Engineer: The target is an XRE family transcriptional regulator from Desulfovibrionaceae, possibly just one domain: MEEKILCPFGEVLRHARKERGLTQYRLAKMVKRNPRYISMLEHNKREPQLSTVLMLARAMGMDVGELVRNVDALLPEDWAKPDEEDIRPKKAGRPKKNTTQKS

The starting antibody Fv is: VH: QVQLVQSGAEVKETGESLNISCKVSGNSSSRYIISWVRQMPGNGLEWMGRIYLDDSETNYRPSFQGHVTISADKSTSTAYLQWRSLKASDTAMYYCARNQVRRLGGESRALNFDIWGQGTMVTVSS VL: EIVMTQSPLTLPVTPGAPASISCRSSQSLLSSDGFNLLDWYLQKPGQSPQLLIYLAWARYSGVPDRFSGSGSGTDFTLKISRVEAEDVGVYYCMQNLEGSDFGQGTRLEIK

Structure prediction before any mutation:
């Protein structure tokens, strides 16, 4: 049984909301939902449909692409990876080494 | 339950060689990236370098280049930190840690240290 | 090499009080895709370091929500809303943009 990390939309939503000074109550009002709905999303008790993601991004004045990129960044690379029979890609990209040189 | 299990404490004299190890333990088929981190007595943490276990490619902090050798044995999922000739200033706690890989837009990066070994104390007397 | 400067270096805190630790980098930690590549670690007495925050703000699995990270570019902050006895230890920020560099550490002490 492969162990999956749930999609971390909740952490991203909470961060985006707090950065914009919005309470759960205020955000819920803006999207015409009850505050429990926002709380459930933020605690990952429900994964949002795409329409929900778009609605929340628009309510927060946020680029939806940025919202989705943030979710992707919080997933480990091996999320949705096959089990130990994973075929090692000979030409697949490698994790970028943390080396950047100015000179 | 992936764990990093390090070799035991070492007491050495100046000029001796040393090889300490960090074994990936647990049921995993993922490619691993292992960093070594030094902590001198009473001091903070210092990243030394990393190794990709799948092909042994390494990346050193410049100040450690040429002073230590980082290597790996893919068949045993073990990373090594090696000295040819120890100095008293090598007295420190040495940790290994797994770099967690994350996808940042169009690129994957070796990032945060999510799993740490228990540490290997190395004491070098003059 | 990126110089990471923490302040304060020693932080005595009354139990239940908030705490704030600053980390400044010598260059921006923003990646080309707009992520701040900054971690926070806690090393409790006698233990290995443990990850608290990554990407400047994301809490690692199992980290209590009294811990929060903020900041962008070169200035970053770790906050603990209510310090508990188990929070004693040394806090390190670390950059992941080019290699890795730790700050000098901030020793949090209970008063």
């Amino acid at each position: 049984m492969e162990e999956k990390i749930l999609c971390p939309f909740g952490e991203v939503l909470r961060h985006a909301r707090k950065e914009r000074g919005l309470t759960q109550y205020r955000l819920a009002k803006m999207v015409k939902r009850n505050p429990r709905y926002i709380s459930m999303l933020e605690h990952n008790k429900r994964e949002p449909q795409l329409s929900t993601v778009l609605m929340l991004a628009r309510a927060m004045g946020m680029d939806v692409g940025e919202l989705v990129r943030n979710v992707d960044a919080l997933l480990p690379e091996d999320w949705a990876k096959p089990d130990e029979e994973d075929i090692r890609p000979k030409k697949a990209g490698r994790p970028k080494k943390n080396t950047t040189q100015k000179s | 339950q992936v764990q990093l299990v390090q070799s035991g404490a070492e007491v050495k004299e100046t000029g001796e060689s040393l090889n300490i190890s960090c074994k990936v333990s647990g049921n995993s088929s993922s490619r691993y990236i292992i960093s070594w981190v030094r902590q001198m007595p009473g001091n903070g943490l210092e990243w030394m370098g990393r190794i990709y276990l799948d092909d042994s490619e390494t990346n050193y902090r410049p100040s450690f280049q040429g002073h230590v050798t980082i290597s790996a044995d893919k068949s045993t999922s073990t990373a090594y930190l090696q000295w040819r000739s120890l100095k008293a200033s090598d007295t420190a706690m040495y940790y290994c840690a797994r770099n967690q890989v994350r996808r940042l837009g169009g690129e994957s990066r070796a990032l945060n240290f999510d799993i740490w070994g228990q540490g290997t104390m190395v004491t070098v007397s003059s | 090499e990126i110089v990471m400067t923490q302040s304060p270096l020693t932080l005595p805190v009354t139990p239940g009080a908030p705490a704030s630790i600053s980390c400044r980098s010598s260059q921006s930690l923003l990646s080309s895709d707009g992520f701040n590549l900054l971690d926070w670690y806690l090393q409790k007495p006698g233990q290995s370091p443990q990850l608290l925050i990554y990407l400047a703000w994301a809490r690692y699995s199992g980290v209590p929500d009294r811990f929060s990270g903020s900041g962008s570019g070169t200035d970053f902050t770790l906050k603990i809303s209510r310090v508990e006895a188990e929070d004693v230890g040394v806090y390190y920020c670390m950059q992941n943009l080019e290699g890795s560099d730790f700050g000098q550490g901030t020793r949090l002490e209970i008063k």

Where does it sit?

Analyst: Every structure and binding effect here is inferred by computation, not observed. Numbering is sequential along each chain; HC and LC mark the antibody's heavy and light chains, and other residues are the target's. The light chain covers helical residues E11 to H15 and R69 to L74. The heavy chain reaches A73, L74, E77 and the lysine-rich tail around R94 to N98.

Engineer: What does HC R50G + HC L111Y + LC F35K + LC S100L do?

Analyst: Computed binding goes down sharply, with no reliable placement of the antibody. LC F35, in CDR-L1, lies against R69, N70 and A73, so lysine may put an unwelcome charge near R69. The other three only graze N98, but any could contribute.

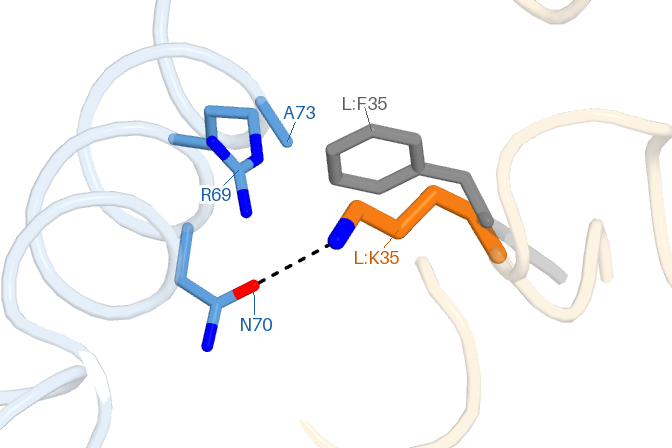
LC F35K near target R69, N70 and A73, with the old side chain gray, the new one orange and target residues blue. Only one of the repeated predictions is pictured each time, with dashes for its possible hydrogen bonds; the discussion ignores those that don't recur across predictions.

Engineer: And HC R103G + LC R59T?

Analyst: This candidate scores below the start, and its position is uncertain. LC R59, in CDR-L2, forms a salt bridge with E11 that threonine cannot make. HC R103 only brushes D72 and A73, though glycine might loosen its loop, CDR-H3.

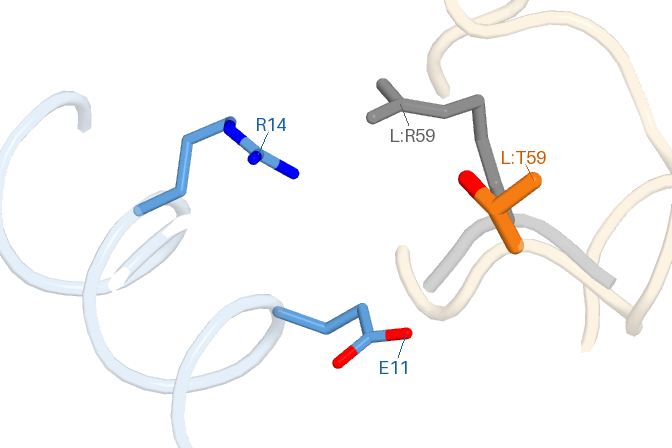
LC R59T with target E11 and R14.

Engineer: What about HC R102K + LC F35Y?

Analyst: The calculation strongly disfavors it and settles on no dependable arrangement. HC R102 donates a hydrogen bond to the L74 backbone, which lysine may not reproduce. Tyrosine adds a hydroxyl to the ring facing R69, N70 and A73. The two effects cannot be separated.

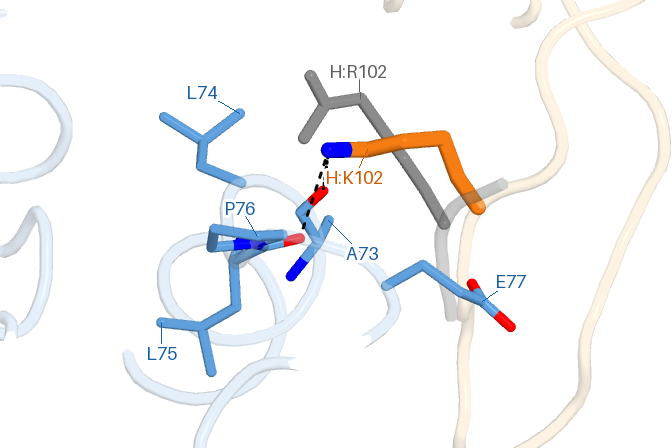
HC R102K beside target A73 through E77.

Engineer: How does HC R103N + LC G99S fare?

Analyst: Predicted binding is essentially unchanged, so the start stays. The asparagine gains a hydrogen bond to D72, while LC position 99 loses its backbone bond to N98. Other tail contacts come and go, and the exchanges may cancel.

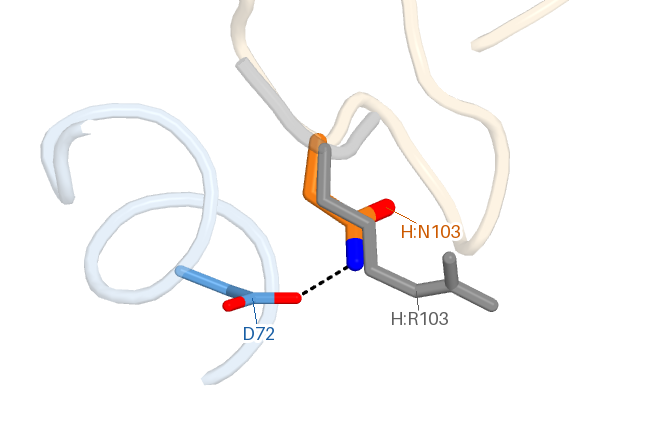
HC R103N with target D72.

Engineer: Take HC S29T + HC I33L + HC R103K + LC Y54Q.

Analyst: That is predicted to impair binding. The threonine and lysine merely skim E84 and D72, and HC position 33 loses P95. Glutamine at LC framework position 54 still meets L74, but nearby LC W57 no longer does. Thinner cover on that leucine is one possible cost.

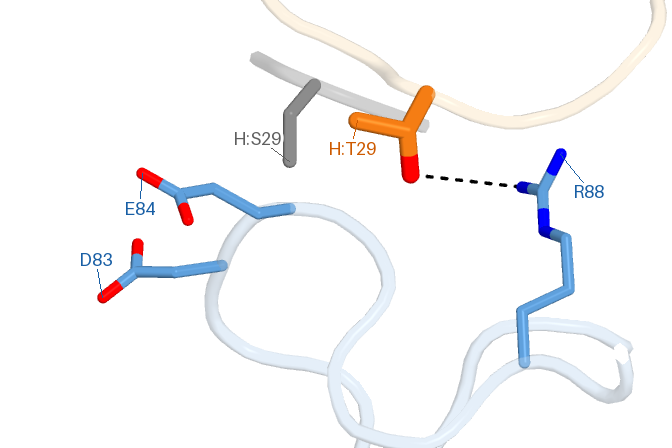
HC S29T near target D83, E84 and R88.

Engineer: What happens with HC E57D + HC A110K?

Analyst: It scores level with the start, which is retained. The antibody shifts, and the shorter acid in CDR-H2 gives up salt bridges to R94 and K97. HC position 110 loses its bonds to K96 and N98. This suggests those tail contacts contribute little.

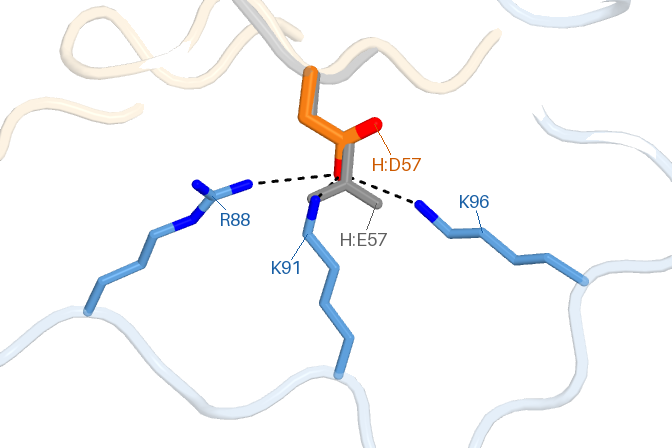
HC E57D near target R88, K91 and K96, with the old binder laid onto the new pose.

Engineer: And HC N59D + HC L104F?

Analyst: Computed binding goes down, leaving no trustworthy model of the complex. HC L104, in CDR-H3, rests on A73, where a rigid ring may fit poorly. HC N59 hardly reaches T99, so its contacts explain little.

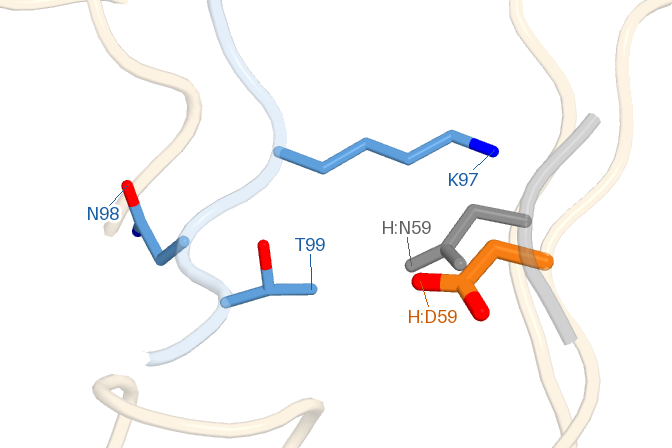
HC N59D near target K97, N98 and T99.

Engineer: What of HC E57W + LC W57N?

Analyst: Predicted binding is greatly reduced, and the placement is unresolved. LC W57 spreads across E11, V12, H15 and L74, a surface that small, polar asparagine cannot cover. HC E57W removes the charge that pairs with the tail, but losing those pairs was tolerated earlier, so LC W57N is the likelier cause.

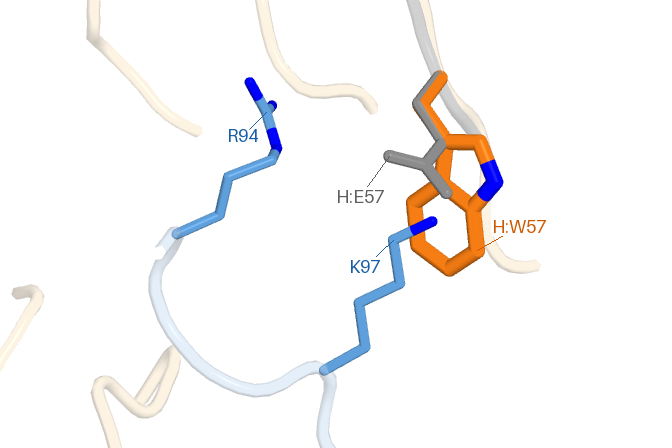
HC E57W near target R94 and K97, with the variant laid onto the earlier design's pose.

Engineer: How about HC S29R + HC V101L?

Analyst: Computed binding goes up, making this the running best. In CDR-H1, arginine forms a salt bridge with D83 where serine had no lasting contact. The CDR-H3 leucine keeps valine's packing and backbone bond with E77 but loses P95. The antibody shifts, bringing HC R103 against E77 and shedding more tail contacts. Better engagement of these acidic residues may explain the gain.

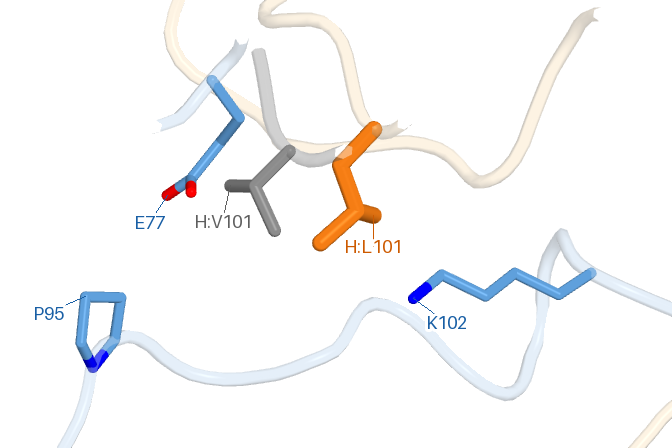
HC V101L with target E77, P95 and K102.

Engineer: From there, HC R29Y + LC F35N?

Analyst: It scores far below the running best, without a credible placement. Tyrosine cannot form the salt bridge with D83, and asparagine removes the ring over A73. Either loss could matter.

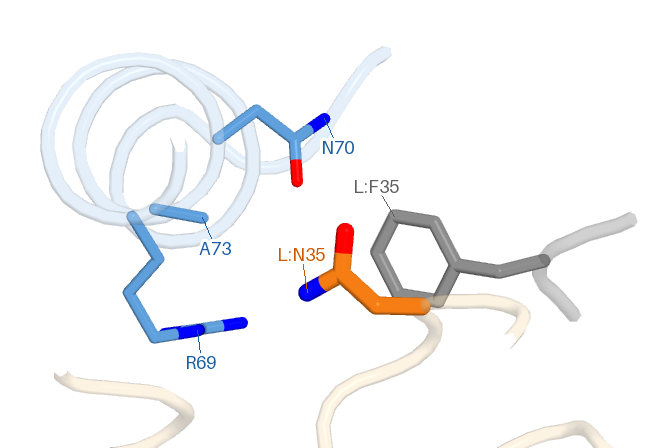
LC F35N with target R69, N70 and A73.

Engineer: What does HC Y52D + HC L53I + HC G105S + LC F35Y give?

Analyst: The calculation favors it, and all four changes carry forward. LC Y35 stays on A73 and adds a hydrogen bond to N70. HC position 52 releases K97, 53 remains out of contact, and 105 still just grazes R69. As the antibody shifts, LC Y54 bonds to the L74 backbone and LC R59 to that of E11. The new hydroxyl plausibly helps, but LC F35Y also appeared in the disfavored pair with HC R102K, so its effect may depend on its partners.

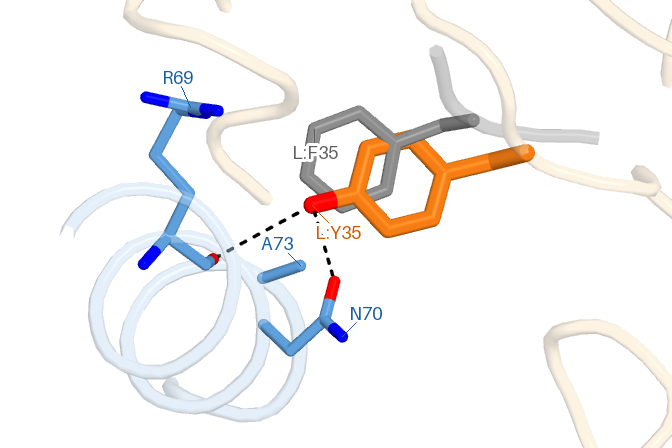
LC F35Y with target R69, N70 and A73.

Engineer: And HC R29L + HC L101I?

Analyst: Predicted binding is reduced relative to the running best. In a shifted complex, leucine trades the D83 salt bridge for contact with E84. Isoleucine preserves both interactions with E77, so the missing charge is the more evident suspect.

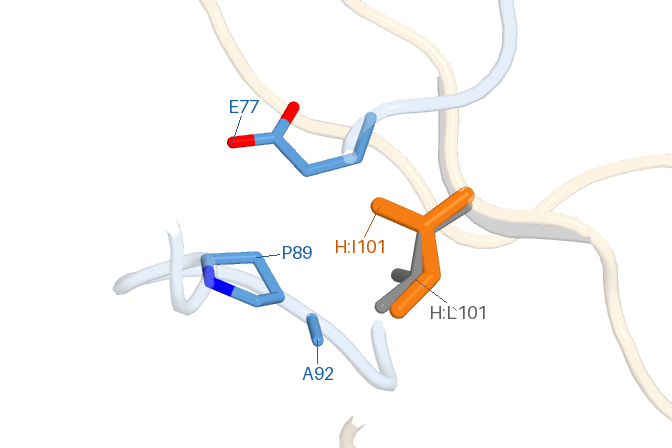
HC L101I near target E77, P89 and A92, with the old binder laid onto the new pose.

Engineer: What about HC L101F + LC R59K?

Analyst: The pair is predicted to impair binding. Phenylalanine keeps the E77 contacts. Lysine retains the E11 salt bridge and still sits near positively charged R14, but the bond involving the E11 backbone disappears. That loss or the bulkier ring could be responsible.

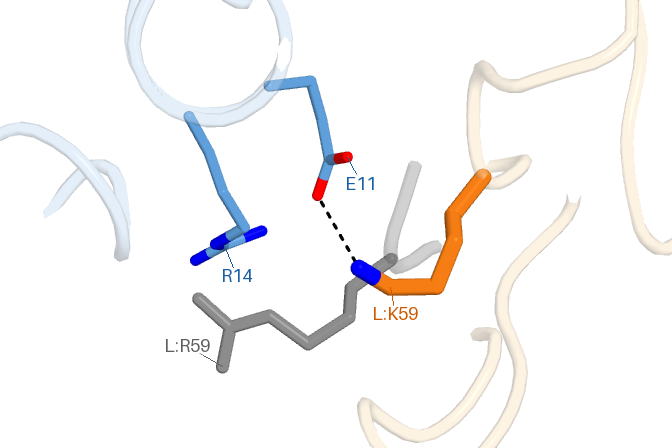
LC R59K with target E11 and R14.

Engineer: How does HC D55N + LC D33K do?

Analyst: It scores above the running best and replaces it. Neither position, in CDR-H2 and CDR-L1 respectively, holds a stable contact before or after, so contacts do not explain this. A more positive antibody might suit the acidic site, but that is conjecture.

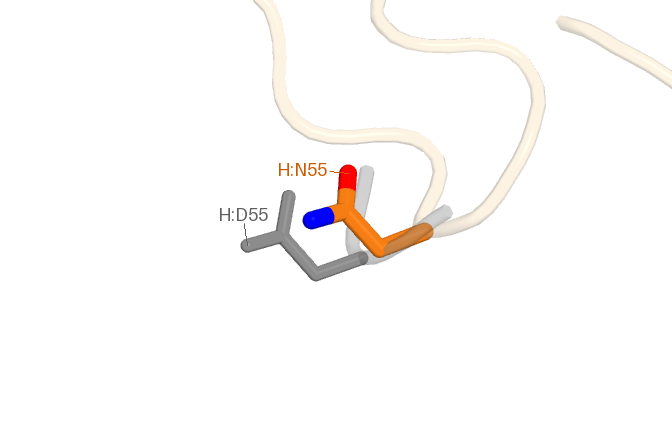
HC D55N, with no target residue close enough to be drawn.

Engineer: And HC L104D + HC S105Y?

Analyst: Computed binding goes down steeply. Aspartate loses leucine's contact with A73 and may be repelled by nearby acids. Tyrosine loses even serine's faint contact with R69.

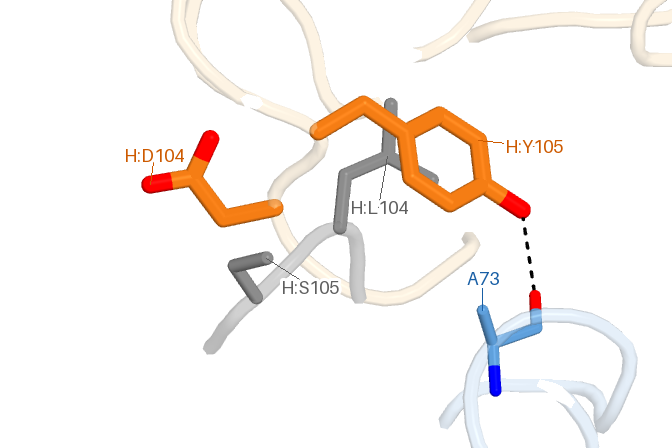
HC L104D + HC S105Y near target A73, with the old binder laid onto the new pose.

Engineer: Which design comes out best overall?

Analyst: The one carrying HC S29R + HC Y52D + HC L53I + HC D55N + HC V101L + HC G105S + LC D33K + LC F35Y. Its predicted binding is greatly improved over the start, with moderate confidence in the interface. Its sequence is: VH: QVQLVQSGAEVKETGESLNISCKVSGNSRSRYIISWVRQMPGNGLEWMGRIDIDNSETNYRPSFQGHVTISADKSTSTAYLQWRSLKASDTAMYYCARNQLRRLSGESRALNFDIWGQGTMVTVSS VL: EIVMTQSPLTLPVTPGAPASISCRSSQSLLSSKGYNLLDWYLQKPGQSPQLLIYLAWARYSGVPDRFSGSGSGTDFTLKISRVEAEDVGVYYCMQNLEGSDFGQGTRLEIK

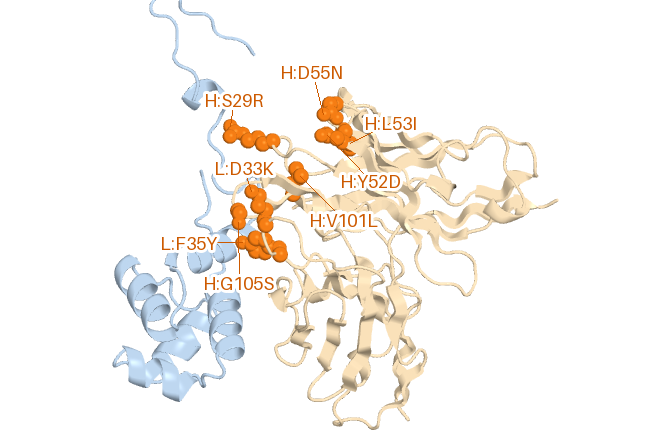
The final complex, with the target pale blue, the binder pale orange and side chains that differ from the start as orange spheres.

Engineer: So what does this target want?

Analyst: The predictions favor covering the hydrophobic A73 and L74 patch with LC Y35, LC Y54, LC W57 and HC L104. The tyrosines also hydrogen-bond to N70 and the L74 backbone, and the tryptophan extends to V12 and H15. Around that core, they favor arginines: LC R59 for E11, HC R29 for D83, HC R103 for E77 and HC R102 for the L74 backbone. HC L101 adds packing and a backbone bond at E77, while contacts with the basic tail appear dispensable.

The calculation disfavors candidates that replace the core rings with polar or charged side chains, put an acid or a ring at HC position 104, or replace HC R29, HC R102 or LC R59, even with lysine at the latter two. Since every candidate combines changes, these preferences at single positions remain inferences.